The target is WrbA, a bacterial flavoprotein. Its site combines charged helical residues with a patch of nonpolar side chains that extends into neighbouring loops.

Target sequence: MSPAKTLLIVYHSQSGNTERLARCVAEGASEAEGVSVRCLRAFDAGVDDLARCDGLLLGTPENFGTMSGALKDFFDRTFYPLEGQLTGLPYAVFVSAGNDGTNAVREIGRIANGYGWREVAPACIARGEVTETHLGECRDLGRAMAEGLAMGVF

Starting binder, 93 residues: MRPLPSREALERVFRRYFPDPEIARYLGRRLERELAREAAGGDEAALEEALERFFRIFALPFARYLEGYLPPEERPPALQRVFEDVADRVFGR

Predicted starting complex, target first:
């Protein structure tokens, strides 16, 4: 039977840390029933992917106090083609950072407000070396997002 | 060791809190799978951990659902009652 909902994960990774988080997000999300999980690097994701998803997870390193250029490029390419069409889309964020990560989350949130998206879970921020605790939290985030979509409560 | 509750028994507990029968059925099925995964080891502590993880994962979906049914002050006690009733059914307490 085809899945009824699609969860899109869009991420960028420089050193591999955010990719490790994204793999765990996707792994956790895949435990839900009735949800198709698509995990794409930001440069590979576009208007069609975003337009067809029912929920969104955004992953980025925080480098130089902000989100990756690749994730910003994804927003630059998708905002105007889809302006006004994604109001209410549930989303959440995961970030790999040296010692903070909160500014990347804040800046993503400002852009998300422009689309009208709704943040449905607190951001997961992995500070410093990526640990099994961070990976577990990302796995839980992915599953919580997917289960909420499957239940139809987001 | 007490046998695990059936999917239908778990669904009946969830129906007390989730009027939409499709949601209660979904939750019963999902919890049954979590418990069965851990029951192969026969360890009650593992079952308790699985139950706690289930409710941690579903905390946000539950909260969002209850916004349509309960005033804010009733939501935290209702979530606790769901957990307690399910735990009672699983462990026979």
């Amino acid at each position: 039977m085809s899945p009824a909902k699609t969860l899109l994960i869009v991420y960028h990774s420089q050193s591999g840390n955010t990719e490790r988080l994204a793999r765990c997000v996707a792994e956790g999300a895949s435990e839900a029933e009735g949800v198709s999980v698509r995990c794409l690097r930001a440069f590979d994701a576009g208007v069609d992917d975003l337009a067809r998803c029912d929920g969104l997870l955004l992953g980025t390193p925080e480098n130089f106090g902000t989100m990756s250029g690749a994730l910003k490029d994804f927003f630059d390419r998708t905002f105007y083609p889809l302006e006004g069409q994604l109001t209410g889309l549930p989303y959440a964020v995961f970030v790999s950072a040296g010692n903070d990560g909160t500014n990347a989350v804040r800046e993503i949130g400002r852009i998300a407000n422009g689309y009208g998206w709704r943040e449905v879970a607190p951001a997961c921020i992995a500070r410093g070396e990526v640990t099994e605790t961070h990976l577990g939290e990302c796995r839980d985030l992915g599953r919580a997002m997917a289960e909420g979509l499957a239940m139809g409560v987001f | 060791m007490r046998p695990l509750p059936s999917r239908e028994a778990l669904e009946r507990v969830f129906r007390r809190y989730f009027p939409d029968p499709e949601i209660a059925r979904y939750l019963g099925r999902r919890l049954e799978r979590e418990l069965a995964r851990e029951a192969a080891g026969g360890d009650e502590a593992a079952l308790e951990e699985a139950l706690e993880r289930f409710f941690r994962i579903f905390a946000l979906p539950f909260a969002r659902y209850l916004e349509g049914y309960l005033p804010p002050e009733e939501r935290p006690p209702a979530l606790q009652r769901v957990f307690e009733d399910v735990a009672d059914r699983v462990f026979g307490r």

None of these binders has been made or assayed; all structures and binding effects are predictions. Each mutant is built from the reference, the best binder so far, and compared with it.

Binder Arg30 forms salt bridges with target Glu33 and Glu147, while Arg64 touches target Val153 and Phe154. If we change arginine 30 to isoleucine and arginine 64 to glutamate, do we lose affinity?

Prediction: Yes, affinity falls sharply. No reliable bound arrangement emerges. Isoleucine cannot form salt bridges, which may matter, but either change could be responsible.

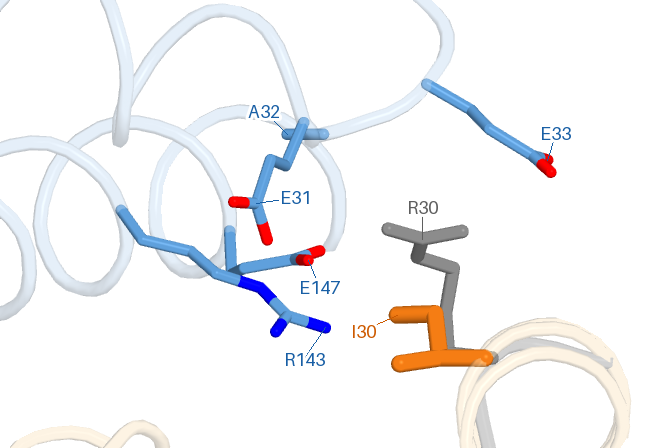
Arginine 30 (gray) to isoleucine (orange), overlaid on the reference pose, with target Glu31, Glu33 and Glu147 in blue. The close-ups each come from a single predicted structure, whose polar contacts are dashed; only those that persist from model to model count as bonds in the text.

Binder Ile57 rests against target Arg143 and Ala144; Gly68 has no lasting contact. What's the verdict on isoleucine 57 to threonine with glycine 68 to proline?

Prediction: Unfavourable, with weaker binding. Thr57 trades target Ala144 for Glu147. Threonine offers less nonpolar surface, and proline may distort the binder's third helix.

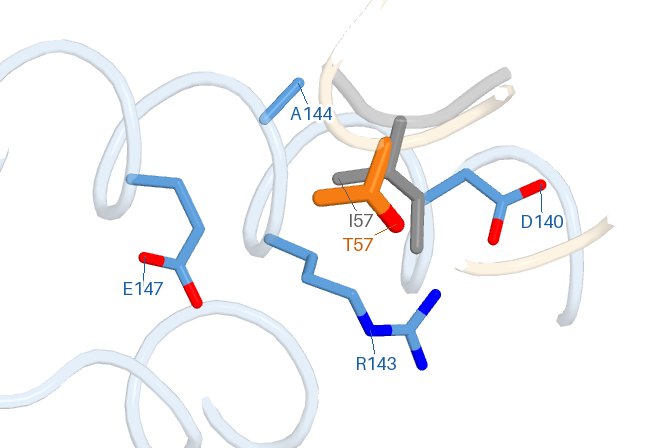
Isoleucine 57 to threonine, with target Arg143, Ala144 and Glu147.

Binder Tyr26 hydrogen-bonds to target Glu147, Phe58 touches target Glu147 and Met151, and Leu60 meets target Ala121. Should tyrosine 26 to phenylalanine, phenylalanine 58 to aspartate and leucine 60 to lysine weaken binding?

Prediction: Yes, it should be far worse. The binder's placement becomes uncertain, plausibly because a hydrogen bond disappears and two charges enter nonpolar contacts.

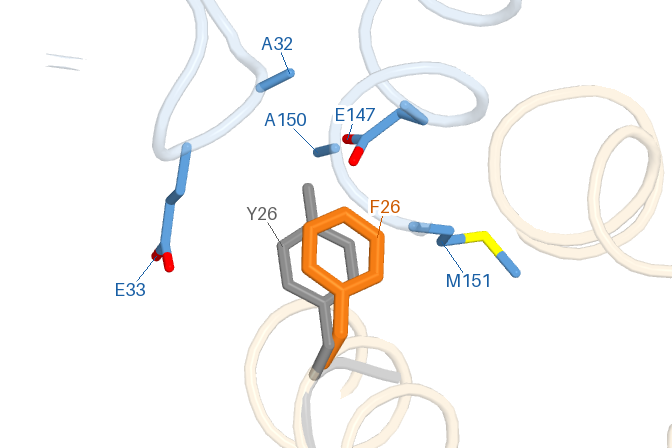
Tyrosine 26 to phenylalanine, overlaid on the reference pose, with target Glu147 and Met151.

Binder Tyr26 and Leu27 touch target Met151, and Arg30 pairs with two target glutamates. Would a mutant with tyrosine 26 to phenylalanine, leucine 27 to arginine and arginine 30 to glutamate be preferred?

Prediction: No, the reference binds far better. The mutant has no convincing fit; those glutamates may repel binder Glu30.

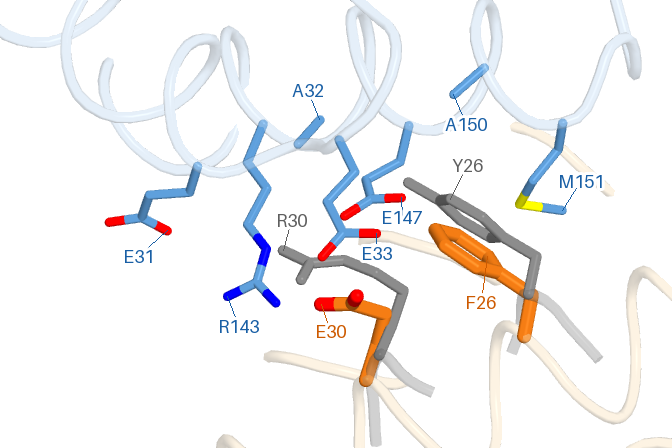
Arginine 30 to glutamate and tyrosine 26 to phenylalanine, with target Glu33 and Glu147.

Binder Phe62 and Tyr65 lie against target Met151 and Val153, respectively. Does phenylalanine 62 to glutamate with tyrosine 65 to leucine gain affinity?

Prediction: No, it greatly reduces affinity. Contacts cannot be reliably assigned. Placing a charge beside methionine is one likely cost.

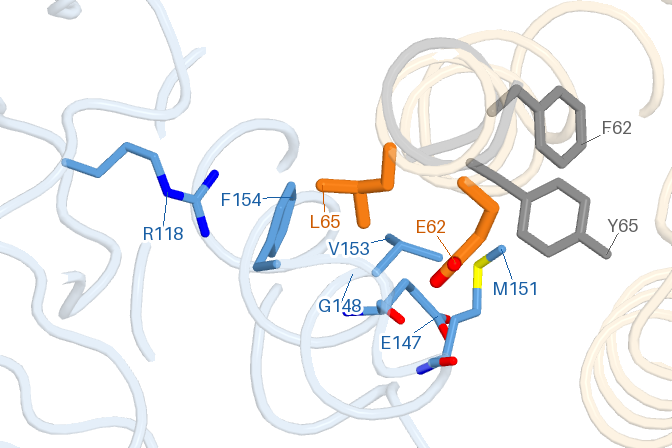
Phenylalanine 62 to glutamate and tyrosine 65 to leucine, overlaid on the reference pose, with target Met151 and Val153.

Binder Phe58 touches target Glu147 and Met151; Pro77, in the fourth helix, has no steady partner. If we change phenylalanine 58 to methionine and proline 77 to alanine, do we lose affinity?

Prediction: No, we gain it, and this mutant becomes the reference. Met58 keeps both contacts, and binder Arg33 gains a salt bridge to target Glu33. Flexible methionine may fit better, or alanine may steady its helix.

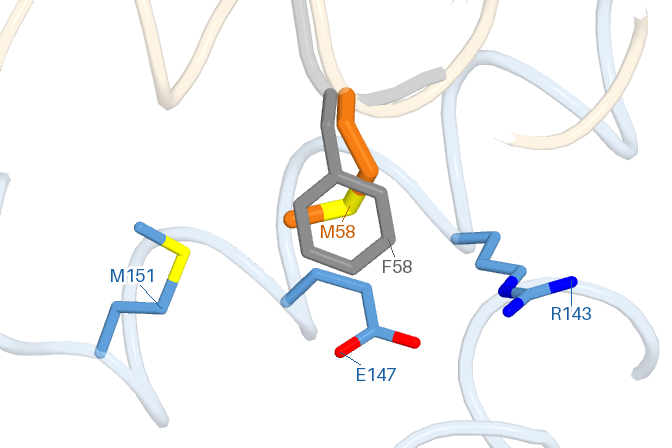
Phenylalanine 58 to methionine, with target Glu147 and Met151.

Binder Arg30 pairs with target Glu33 and Glu147, Ile57 touches target Asp140, Arg143 and Ala144, and Arg64 contacts target Val120, Val153 and Phe154. What's the verdict on arginine 30 to lysine, isoleucine 57 to tyrosine and arginine 64 to asparagine?

Prediction: Unfavourable, with much weaker binding. Tyr57 and Asn64 add hydrogen bonds to target Arg143 and Arg118, but Lys30 loses target Glu33 and a hydrogen bond to the Glu31 backbone. Lysine probably cannot hold as many partners as arginine's forked tip.

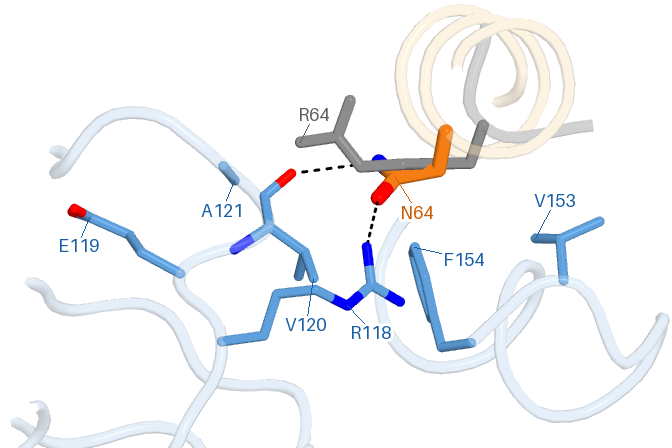
Arginine 64 to asparagine, with target Arg118, Val120 and Phe154.

Binder Tyr26 hydrogen-bonds to target Glu147 and covers Ala150 and Met151; binder Leu27 also touches that methionine. Should tyrosine 26 to leucine with leucine 27 to methionine bind worse?

Prediction: Yes, worse than the reference. Both new residues reach target Met151, but Leu26 loses the other two contacts, a likely cause.

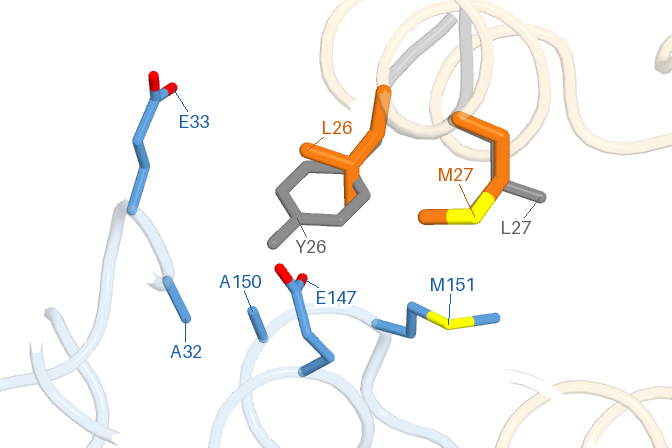
Tyrosine 26 to leucine and leucine 27 to methionine, with target Glu147, Ala150 and Met151.

Binder Arg33 pairs with target Glu33, Phe54 grazes target Arg143, and Ile57 meets target Asp140, Arg143 and Ala144. Would arginine 33 to tyrosine, phenylalanine 54 to tryptophan and isoleucine 57 to phenylalanine be preferred?

Prediction: No; neither design binds appreciably better, so the reference stays. Tyr33 loses the salt bridge, while Phe57 retains target Asp140 and Arg143. That bridge seems dispensable here.

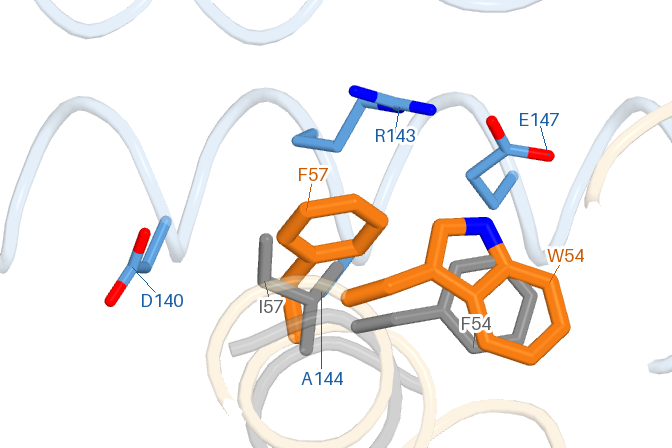
Isoleucine 57 to phenylalanine and phenylalanine 54 to tryptophan, with target Asp140 and Arg143.

Binder Met58 touches target Glu147 and Met151, and Pro61 sits against target Gly148 and Met151. Does methionine 58 to arginine with proline 61 to histidine gain affinity?

Prediction: No, it reduces affinity severely. No dependable complex emerges, perhaps because larger, polar side chains cannot fit this close, mostly nonpolar contact.

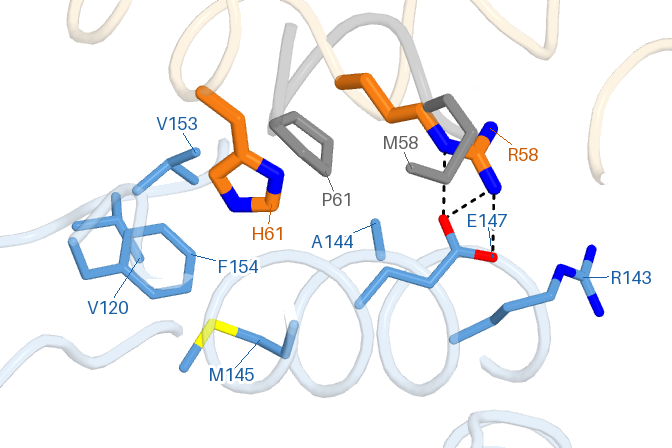
Methionine 58 to arginine and proline 61 to histidine, with target Ala144, Glu147 and Phe154.

Binder Arg33 bridges to target Glu33, and Phe54 brushes target Arg143. If we change arginine 33 to leucine and phenylalanine 54 to methionine, do we lose affinity?

Prediction: Yes, affinity falls. Both replacements only skim those partners. Losing this bridge is tolerated in the Tyr33 mutant, so the contacts do not fully explain the decline.

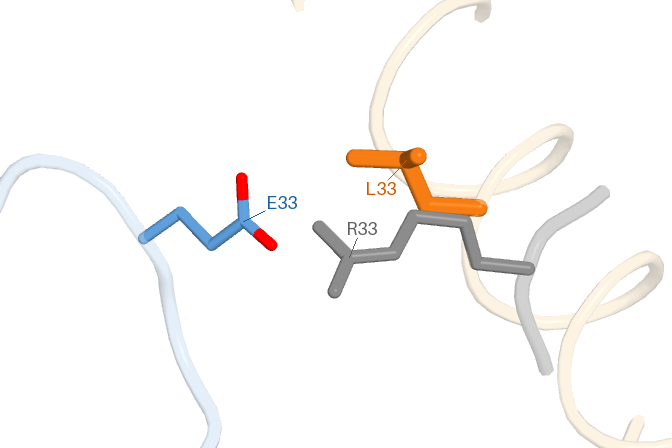
Arginine 33 to leucine, with target Glu33.

Binder Ile57 touches target Asp140, Arg143 and Ala144; Leu60 touches target Val120, Ala121 and Phe154. What's the verdict on isoleucine 57 to valine with leucine 60 to isoleucine?

Prediction: Favourable: binding improves, and both changes carry forward. Val57 keeps its partners, while Ile60 exchanges target Val120 for Ala144. Together they may fit more snugly around that alanine.

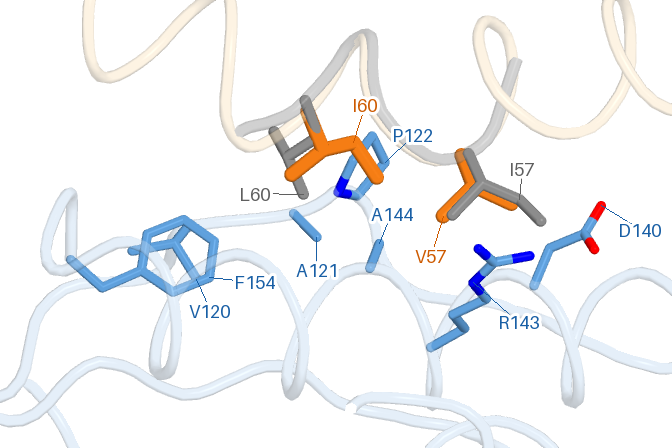
Isoleucine 57 to valine and leucine 60 to isoleucine, with target Ala121, Arg143 and Ala144.

Binder Leu4, in a loop, and Arg25, in the second helix, lack steady target contacts. Should leucine 4 to phenylalanine with arginine 25 to alanine bind worse?

Prediction: No, about the same as the reference, which is retained. Neither replacement engages the target, probably explaining the tie.

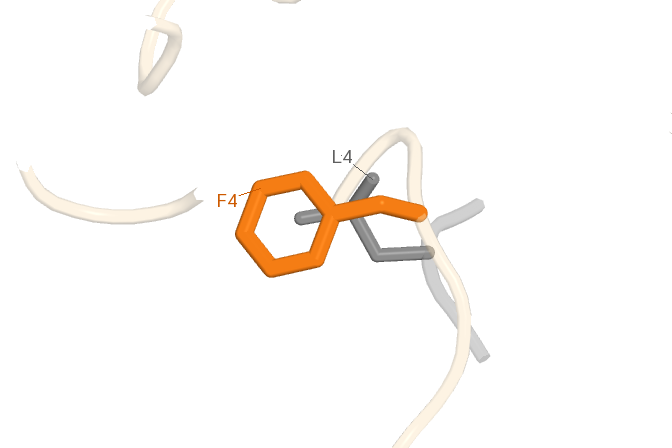
Leucine 4 to phenylalanine, with no target residue near enough to draw.

Binder Phe62 touches target Met151, whereas Leu4 and Val86 make no lasting contact. Would leucine 4 to phenylalanine, phenylalanine 62 to leucine and valine 86 to alanine be preferred?

Prediction: Yes, this mutant binds better and becomes the reference. Leu62 keeps target Met151, which binder Ile23 now touches in place of Leu27. Binder Arg53 gains a salt bridge to target Asp140. Repacking around the methionine may help, though no single change can be credited.

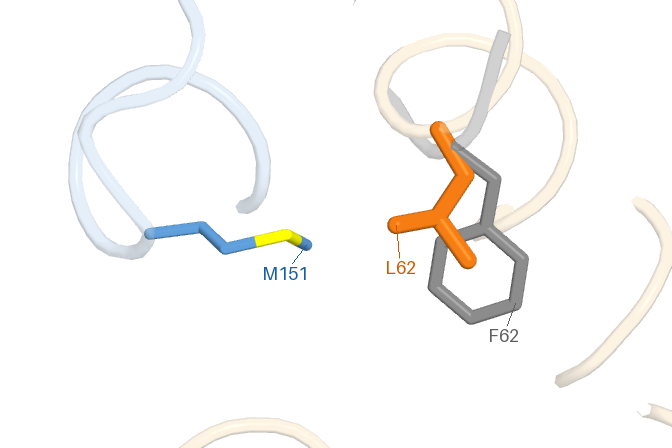
Phenylalanine 62 to leucine, with target Met151.

Binder Tyr26 hydrogen-bonds to target Glu147, and Val57 covers target Asp140, Arg143 and Ala144. Does tyrosine 26 to arginine with valine 57 to alanine gain affinity?

Prediction: No, it greatly reduces affinity. Arg26 forms a salt bridge with target Glu147, but Ala57 retains only target Arg143, and binder Leu62 leaves target Met151. Lost packing may outweigh the new charge pair.

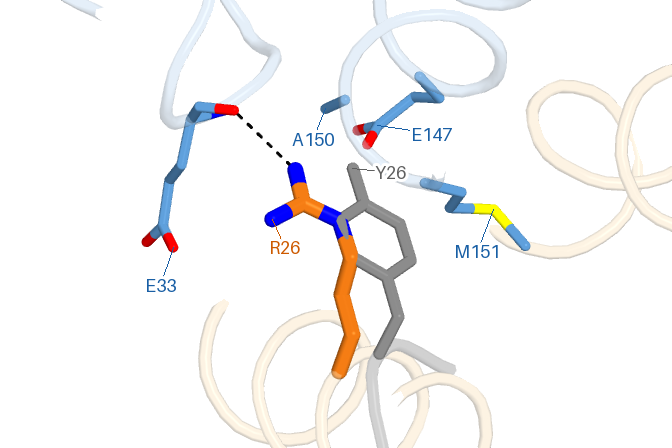
Tyrosine 26 to arginine, with target Glu33, Glu147 and Met151.

Binder Glu22 has no steady partner, Arg53 bridges to target Glu31 and Asp140, and Met58 touches target Glu147. If we change glutamate 22 to asparagine, arginine 53 to lysine and methionine 58 to asparagine, do we lose affinity?

Prediction: Yes, affinity falls steeply. Asn22 stays unengaged, Lys53 loses target Asp140, and Asn58 scarcely reaches the target. The lost bridge and thinner packing may both contribute.

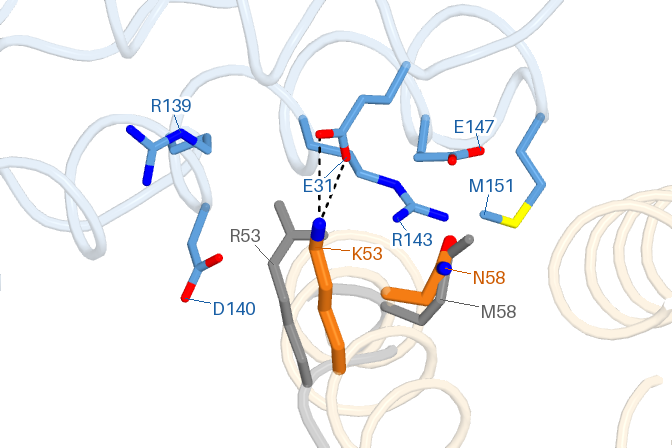
Arginine 53 to lysine and methionine 58 to asparagine, with target Glu31, Asp140 and Glu147.

The best design overall: MRPFPSREALERVFRRYFPDPEIARYLGRRLERELAREAAGGDEAALEEALERFFRVMAIPLARYLEGYLPPEERPAALQRVFEDAADRVFGR

It carries Phe4, Val57, Met58, Ile60, Leu62, Ala77 and Ala86, and is predicted to bind far better than the start, through a confidently modelled interface.

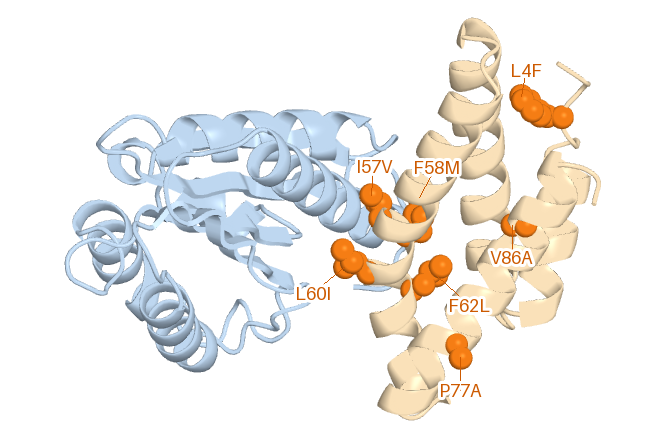
The final complex, with the target pale blue, the binder pale orange and side chains that differ from the start as orange spheres.

The predictions favour a binder that presents two helices to WrbA. One supplies Tyr26, hydrogen-bonding to target Glu147 while covering Ala150 and Met151, and Arg30, linking target Glu31, Glu33 and Glu147. The other supplies arginines at 53 and 56 for target Asp140, then moderately sized nonpolar residues: Val57 and Ile60 around target Ala144, Met58 against target Glu147, and Pro61 and Leu62 at target Met151. Binder Arg64 and Tyr65 extend the interface over target Phe154 and Val153.

The predictions argue against charged or polar residues at binder positions 58 and 60 to 62, and against replacing Tyr26 or Arg30, even with similar side chains. Because every mutant combines changes, these preferences remain inferences about the individual positions.